# Fitting a minibinder to a UrcA family protein

How does a small protein cover a greasy surface while also satisfying the polar groups scattered across it? That is the problem at this site on a UrcA family protein from Lichenibacterium ramalinae, where hydrophobic side chains on helices sit beside acids, amides and loop backbone. Burying hydrocarbon is generally favorable, but burying a polar group without a partner has a cost.

Target: MALAAAPVAVQPANATPALSANDRRLVDLADAYEALDRRCNEHTAAHRYDHTSETDDEFDVLTTGFGPLEEECAVTPADSLVGVIAKARLCLSPTARGCADNEHAFSIADDLCRLQAMGGLHV

Starting binder: METSEELKEKVIEGLERAVENGGKNIADILEALKRLALESMKKPSPALKELLEKVKEIRKKQKEKEQ

A model of the two together, with the target as the first chain:
């Protein structure tokens, strides 16, 4: 019988009010989305005069990264205004805002209503 | 530069249209929601409170139509 517990991953000692797992994930998703936008812009700039099948394929691979981030954002509820703002950041990024749809707006509005009911808003 | 009351009305109108036939300018609605949320992080927001009461009404109408 193995009684040794696997060590829990060392968590940073950021002891200030920690974001919930949902809010942390939403911030990470927004950050990743913005980083992917930057990588796509950098690729375009680096290959402005070098459009080969290889560079086009590289770009296509990069752009496949947006969808999973959008999908996870949509199904992750915000537990505070920090999470709501992160969700809005992702939905309003240059790549996402042209595809914004009604469910993005309702997702944020529903999160806000839920937070209000739990006493998490200054209203 | 839009006031909180104007942002509230923009969101209400946009969400009402989205329930009926799919909204236009969804990015504008998202931006208004973001600005009201940021305001609420700093100080009480009567506009956000009124908006959320209206959102509850809009969602109720939406669910009734889906039945």
């Amino acid at each position: 019988m193995a009684l040794a517990a696997a060590p829990v991953a060392v968590q940073p000692a950021n002891a200030t009010p920690a974001l919930s797992a949902n809010d942390r994930r939403l911030v990470d998703l927004a950050d990743a989305y913005e980083a992917l936008d930057r990588r796509c812009n950098e690729h375009t700039a680096a290959h402005r005069y070098d459009h080969t099948s290889e560079t086009d394929d590289e770009f296509d691979v990069l752009t496949t990264g947006f969808g999973p981030l959008e999908e996870e954002c949509a199904v992750t509820p915000a537990d505070s205004l920090v999470g709501v703002i992160a969700k809005a950041r992702l939905c309003l990024s240059p790549t996402a805002r042209g595809c914004a749809d009604n469910e993005h707006a309702f997702s944020i509005a529903d999160d806000l209503c839920r937070l209000q009911a739990m006493g998490g808003l200054h209203v | 530069m839009e006031t909180s009351e104007e942002l509230k009305e923009k969101v209400i109108e946009g969400l009402e249209r989205a329930v009926e036939n799919g909204g236009k300018n969804i990015a504008d609605i998202l931006e208004a929601l973001k600005r009201l949320a940021l305001e609420s992080m700093k100080k009480p927001s009567p506009a956000l409170k009124e908006l959320l009461e209206k959102v509850k009404e809009i969602r109720k109408k939406q669910k009734e139509k889906e039945q």

All structures and effects on binding here are computed, and none has been tested experimentally.

The binder has three helices and 67 residues, so any higher residue number belongs to the target. Each mutant is built on the baseline, the best design so far, and compared with it. Mutations come in pairs, which limits what we can attribute to either one.

## Helix 3 and the flanking loops

Q: Consider Leu52Tyr with Arg59Asn. Does the pair raise, lower or preserve binding?

A: It sharply lowers predicted binding. In the baseline, both sit on helix 3: Leu52 rests against target Leu112, Cys113 and Gln116, while Arg59 lies on Phe106 and forms a salt bridge with Asp110. The mutant has no reliable placement. Tyrosine may fit poorly, and short, neutral asparagine cannot replace the salt bridge.

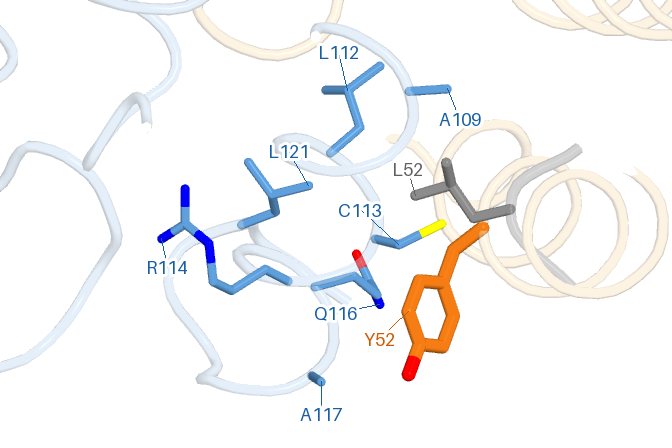
Leu52Tyr near target Leu112, Cys113 and Gln116, with the old side chain gray, the new one orange and target residues blue. The close-ups each come from a single predicted structure, whose polar contacts are dashed; the discussion ignores those that don't recur across predictions.

Q: With Pro44His and Gln62Lys, would the binder hold on more firmly?

A: No, far less firmly, the prediction says. Loop residue Pro44 originally touches target Val123, and Gln62 on helix 3 only grazes Phe106. The mutant's position is uncertain. Losing proline's rigidity could unsettle the loop, but these sparse contacts do not explain so large a drop.

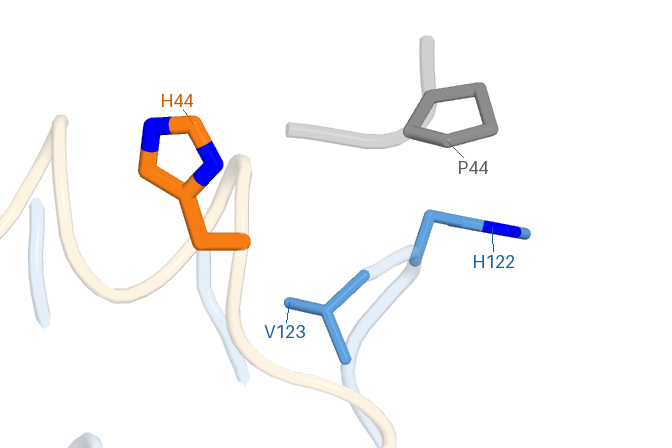
Pro44His near target His122 and Val123, with the mutant laid onto the baseline's pose.

Q: Does the Ala18Glu, Gly22Phe mutant bind more or less avidly than the baseline?

A: Much less avidly, by prediction. Ala18 on helix 1 sits against target Asn102, which Gly22 in the following loop just brushes. No convincing complex emerges after the change. A charged group and an aromatic ring may be too much for a corner that held very small residues.

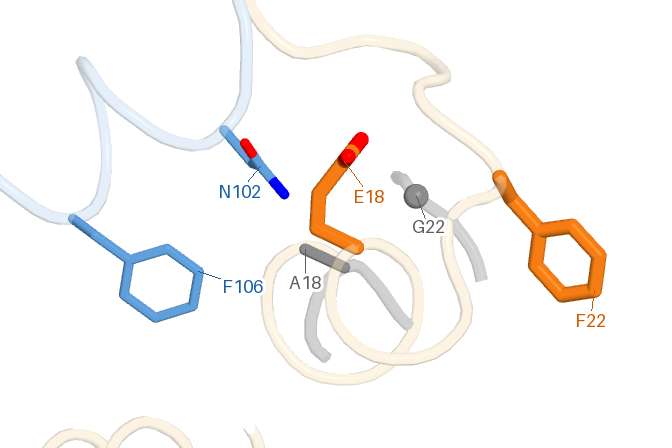
Ala18Glu and Gly22Phe beside target Asn102 and Phe106.

## Helix 2 and its neighbors

Q: How would Leu30Arg and Leu52Phe change engagement with the target?

A: They greatly weaken modeled engagement, leaving no dependable binding arrangement. Leu30 on helix 2 normally nestles among target Leu92, His104 and Ala105, where arginine would probably have to bury its charge. Phenylalanine, meanwhile, puts a rigid ring where Leu52 meets Leu112 and Cys113. Either could be responsible.

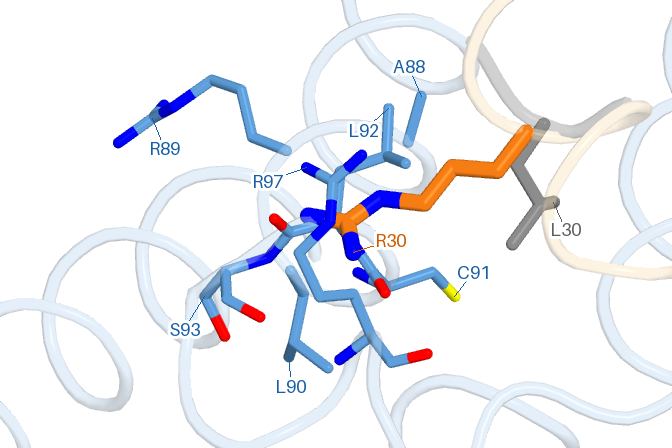
Leu30Arg near target Ala88, Cys91 and Leu92, with the mutant laid onto the baseline's pose.

Q: Do Lys24Asp and Ile26Pro favor or disfavor binding?

A: They strongly favor predicted binding, and both enter the baseline. Position 24, in the loop before helix 2, makes no lasting target contact with either side chain. Pro26 keeps isoleucine's contacts with Ala100 and Asp101 but leaves Asn102. Nearby, Gly22 gains a backbone hydrogen bond to Asn102, Ile29 reaches Ala105, and Leu30 reaches Cys91. The pair may work by seating the loop and helix more closely.

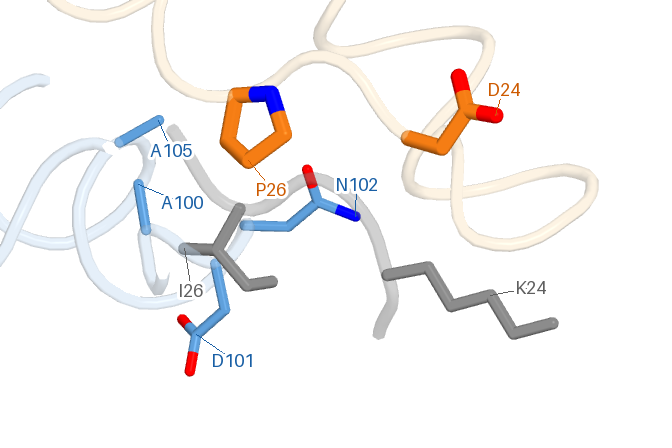
Ile26Pro and Lys24Asp, with target Ala100, Asp101, Asn102 and Ala105.

## The hydrophobic face

Q: Take Leu15Tyr with Met41Val. Does binding rise, fall or hold steady?

A: It is predicted to fall steeply. Leu15 on helix 1 leans on target Phe106, and Met41 on helix 2 spans Leu81 and Ile85. The mutant cannot be placed with confidence. Tyrosine might crowd Phe106, while valine has less reach than methionine and suits a helix less well.

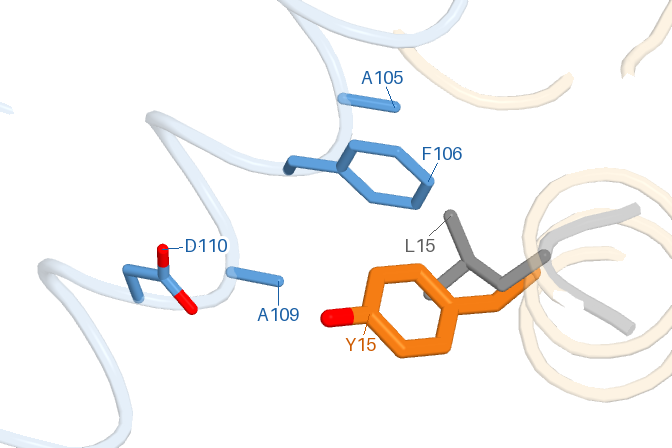
Leu15Tyr near target Ala105, Phe106 and Ala109.

Q: Would Leu38Tyr and Leu52Tyr give a firmer grip?

A: No, the expected grip is much weaker. On helix 2, Tyr38 keeps leucine's contact with target Ile85. Tyr52 retains Cys113 and Gln116 but loses Leu112. Although Met41 gains Val82, binder Leu48 and Lys49 both part from Val123. The larger rings may push the surfaces out of register, consistent with the earlier aromatic mutants at 52.

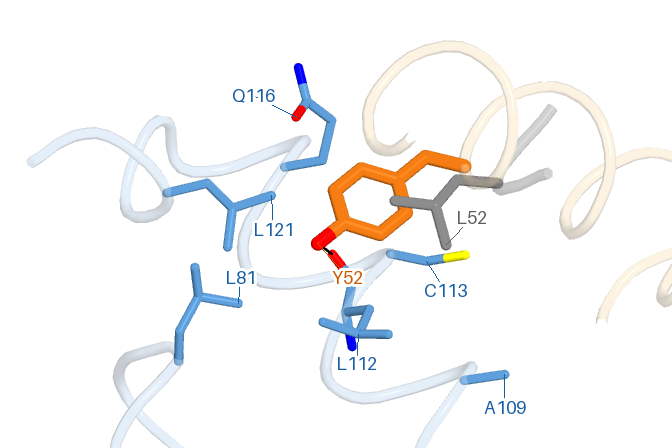
Leu52Tyr near target Leu112, Cys113 and Gln116.

Q: Is binding more or less avid with Ser40Lys and Leu52Glu?

A: Far less avid in the model, which finds no trustworthy pose. In the baseline, Ser40 on helix 2 skims target Leu81, His122 and Val123, so a long lysine might be awkward there. Glutamate at 52 would bring charge against Leu112 and Cys113, plausibly the greater cost.

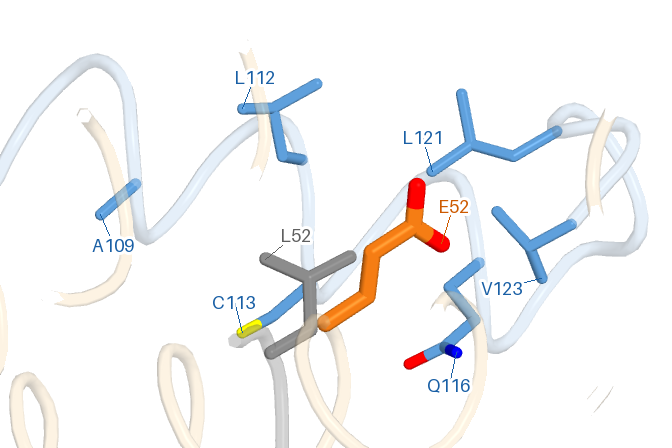
Leu52Glu near target Leu112, Cys113 and Gln116, with the mutant laid onto the baseline's pose.

## The polar rim and nearby packing

Q: What do Gly23Ala and Gln62Lys do to engagement?

A: They weaken predicted engagement. Ala23, like the loop glycine it replaces, hardly meets target Asn102. Lys62 improves on glutamine's glancing contact, packing against Phe106 and forming a salt bridge with Glu103. The contacts therefore do not explain the loss. Perhaps the loop needs glycine's flexibility, though Lys62 has now appeared in two poorer mutants.

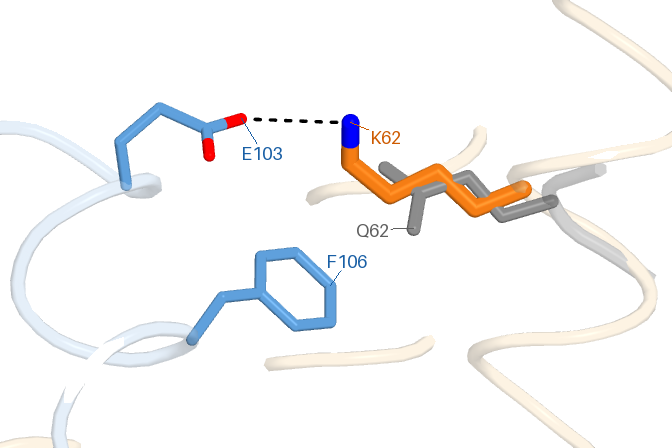
Gln62Lys beside target Glu103 and Phe106.

Q: Do Leu30Ile and Lys49Glu help or hinder binding?

A: They help, according to the prediction, and both are carried forward. Ile30 keeps target Cys91, Leu92, His104 and Ala105 and adds Ala88 and Ile108, suggesting that its branching suits this pocket. On helix 3, position 49 trades packing on Val123 for a hydrogen bond to Gln116. Ser40 also bonds to the Leu121 backbone. The gain comes despite Leu33 losing Ala105, Lys34 losing Leu92, and Leu48 losing Val123.

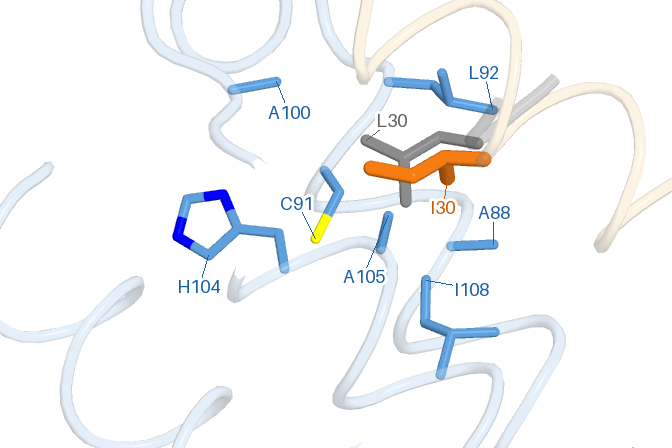
Leu30Ile among target Ala88, Cys91, Leu92, His104, Ala105 and Ile108.

Q: Consider Met41Leu with Arg59Lys. Is binding raised, lowered or preserved?

A: Predicted binding is roughly preserved, so the baseline stays. Leu41 holds target Leu81 but gives up methionine's contacts with Ile85 and Val123. Lys59 reproduces both the Phe106 packing and the Asp110 salt bridge. A long, positive side chain appears to be enough there.

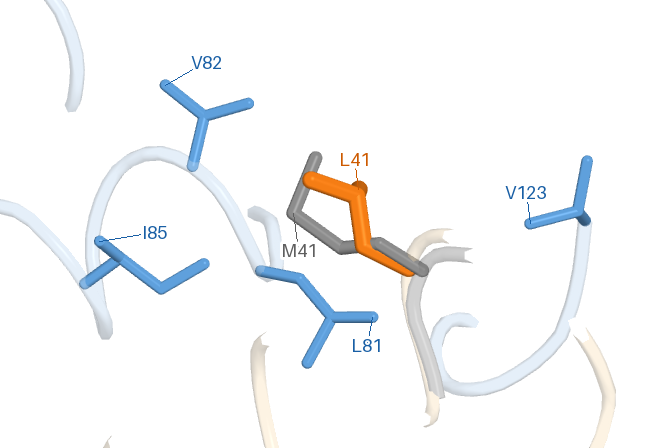
Met41Leu near target Leu81, Ile85 and Val123.

## Along helix 2 and its entry loop

Q: Would the binder hold more firmly with Lys34Tyr and Ser40Asn?

A: No, about as firmly as before in the model, and neither is kept. Where Lys34 touches target Ala88, tyrosine also covers Ile85 and Leu92. Asn40 preserves serine's hydrogen bond to the Leu121 backbone and adds Leu81. Binder Ala37 loses Ile85, however, so the new packing may partly just replace the old.

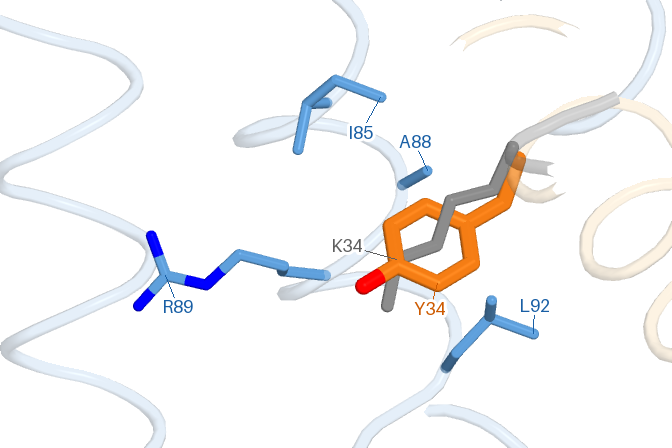
Lys34Tyr near target Ile85, Ala88 and Leu92.

Q: Does the Pro26Met, Ala27Arg mutant bind more or less avidly?

A: More avidly, by prediction, and it becomes the baseline. Proline rests on target Ala100 and Asp101. Met26 instead makes a backbone-to-backbone hydrogen bond with Ala100 and packs against Asp101, Asn102 and Ala105. At the start of helix 2, Ala27 only skirts Leu92, whereas arginine lies against it and hydrogen-bonds to its backbone.

Ile30 gains Ala100 and Lys34 regains Leu92, while Ala18, Ile29 and Ala37 lose Asn102, Ala105 and Ile85, respectively. Pairing with the target's backbone plausibly outweighs those losses.

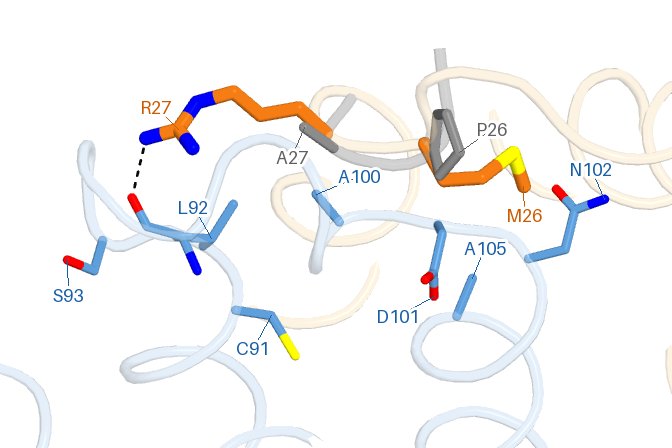
Pro26Met and Ala27Arg near target Leu92, Ala100, Asp101 and Asn102.

Q: How would Ala18Glu with Ala37Glu alter engagement?

A: Computed engagement becomes far weaker, with no well-defined complex. Ala18 lies at the fringe of target Asn102 and Phe106, and Ala37 on helix 2 faces Leu81, Val84, Ile85 and Leu112. Both touch only lightly, but that need not mean spare room. Glutamate at 37 would probably be stranded among hydrocarbons.

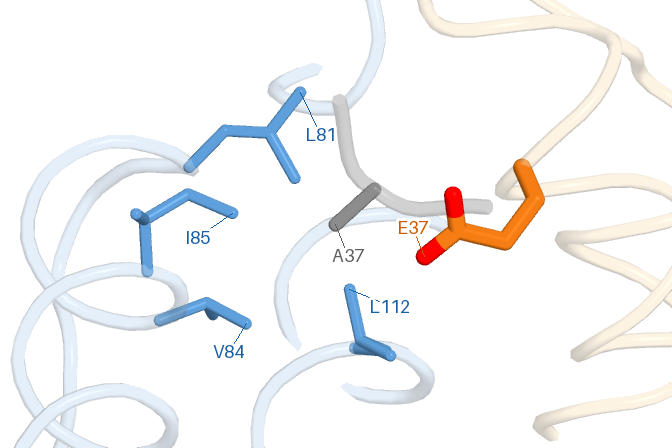
Ala37Glu near target Leu81, Val84, Ile85 and Leu112, with the mutant laid onto the baseline's pose.

Q: Do Lys34Glu and Leu48Ala work for or against binding?

A: Heavily against, the prediction says, and the mutant's placement is unresolved. Lys34 lies across target Ala88 and Leu92, and Leu48 on helix 3 meets Leu121. Since the Tyr34 mutant is tolerated, nonpolar surface may matter more there than positive charge. Glutamate offers less of that surface, and alanine at 48 removes more.

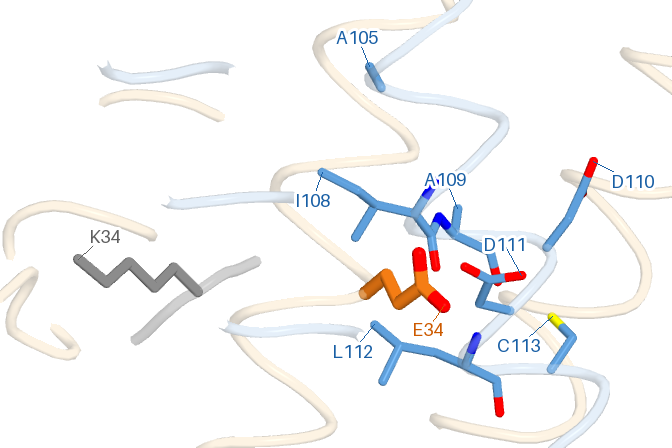
Lys34Glu, with target Ala105, Ile108 and Leu112, the mutant laid onto the baseline's pose.

Q: Take Met26His with Arg27Ser. Does binding go up, go down or stay level?

A: Predicted binding goes down, and the baseline stands. His26 still touches target Asp101 and Asn102 but loses Ala105 and the backbone bond with Ala100. Ser27 contacts Arg97 and gives up arginine's packing and hydrogen bond at Leu92. Ala18 regains Asn102, while Ile30 loses Ala100. This supports the value of the backbone bonds, without showing which matters more.

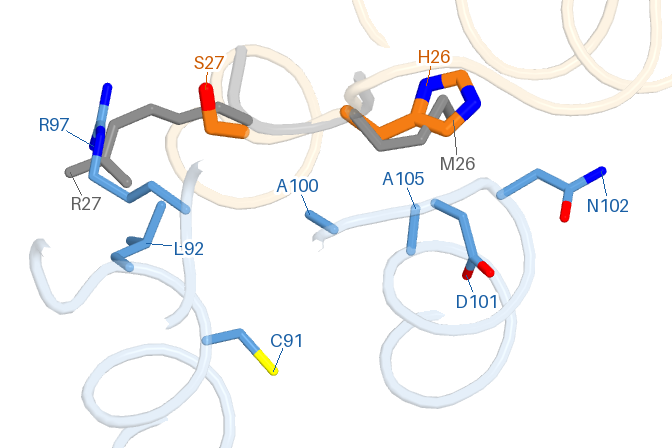
Met26His and Arg27Ser near target Leu92, Arg97, Ala100 and Asp101.

## What this surface asks of a binder

The best design carries Lys24Asp, Ile26Met, Ala27Arg, Leu30Ile and Lys49Glu. It is predicted to bind far better than the start, with a confidently modeled interface.

Final binder: METSEELKEKVIEGLERAVENGGDNMRDIIEALKRLALESMKKPSPALEELLEKVKEIRKKQKEKEQ

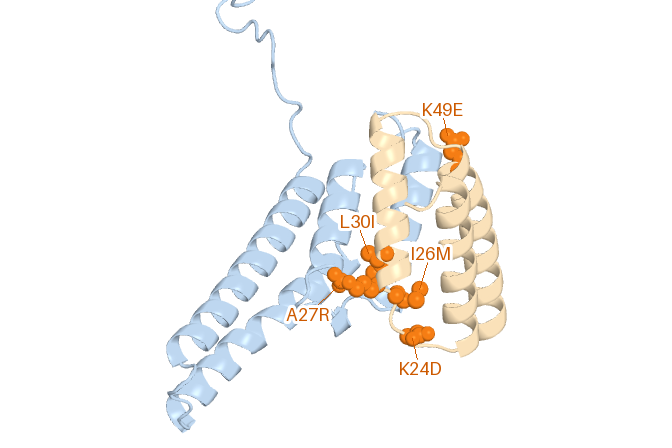
The final complex, with the target pale blue, the binder pale orange and side chains that differ from the start as orange spheres.

The predictions favor well-fitted aliphatic side chains at the center. Binder Ile30 fills the pocket around target Cys91, Leu92 and Ile108, and Leu52 covers Leu112 and Cys113. Leu15, Val19 and Ile58 gather on Phe106, while Leu38, Leu48 and methionine or leucine at 41 cover Ile85, Leu121 and Leu81, respectively. Position 34 accepts lysine or tyrosine.

Around that center, they favor Met26 and Arg27 bonding to the target backbone at Ala100 and Leu92, a glycine-rich loop by Asn102, and arginine or lysine at 59 facing Asp110. Serine or asparagine at 40 can bond to the Leu121 backbone, and Glu49 finds a polar partner, His122 in the final model.

The changes to avoid, bearing in mind that each came paired with another, are charge at 30, 37 or 52, glutamate at 18 or 34, aromatic rings at 15, 22 or 52, and shortening Leu48. Extra contacts alone do not reliably improve predicted binding: the favored designs combine close hydrophobic packing with hydrogen bonds at its edges.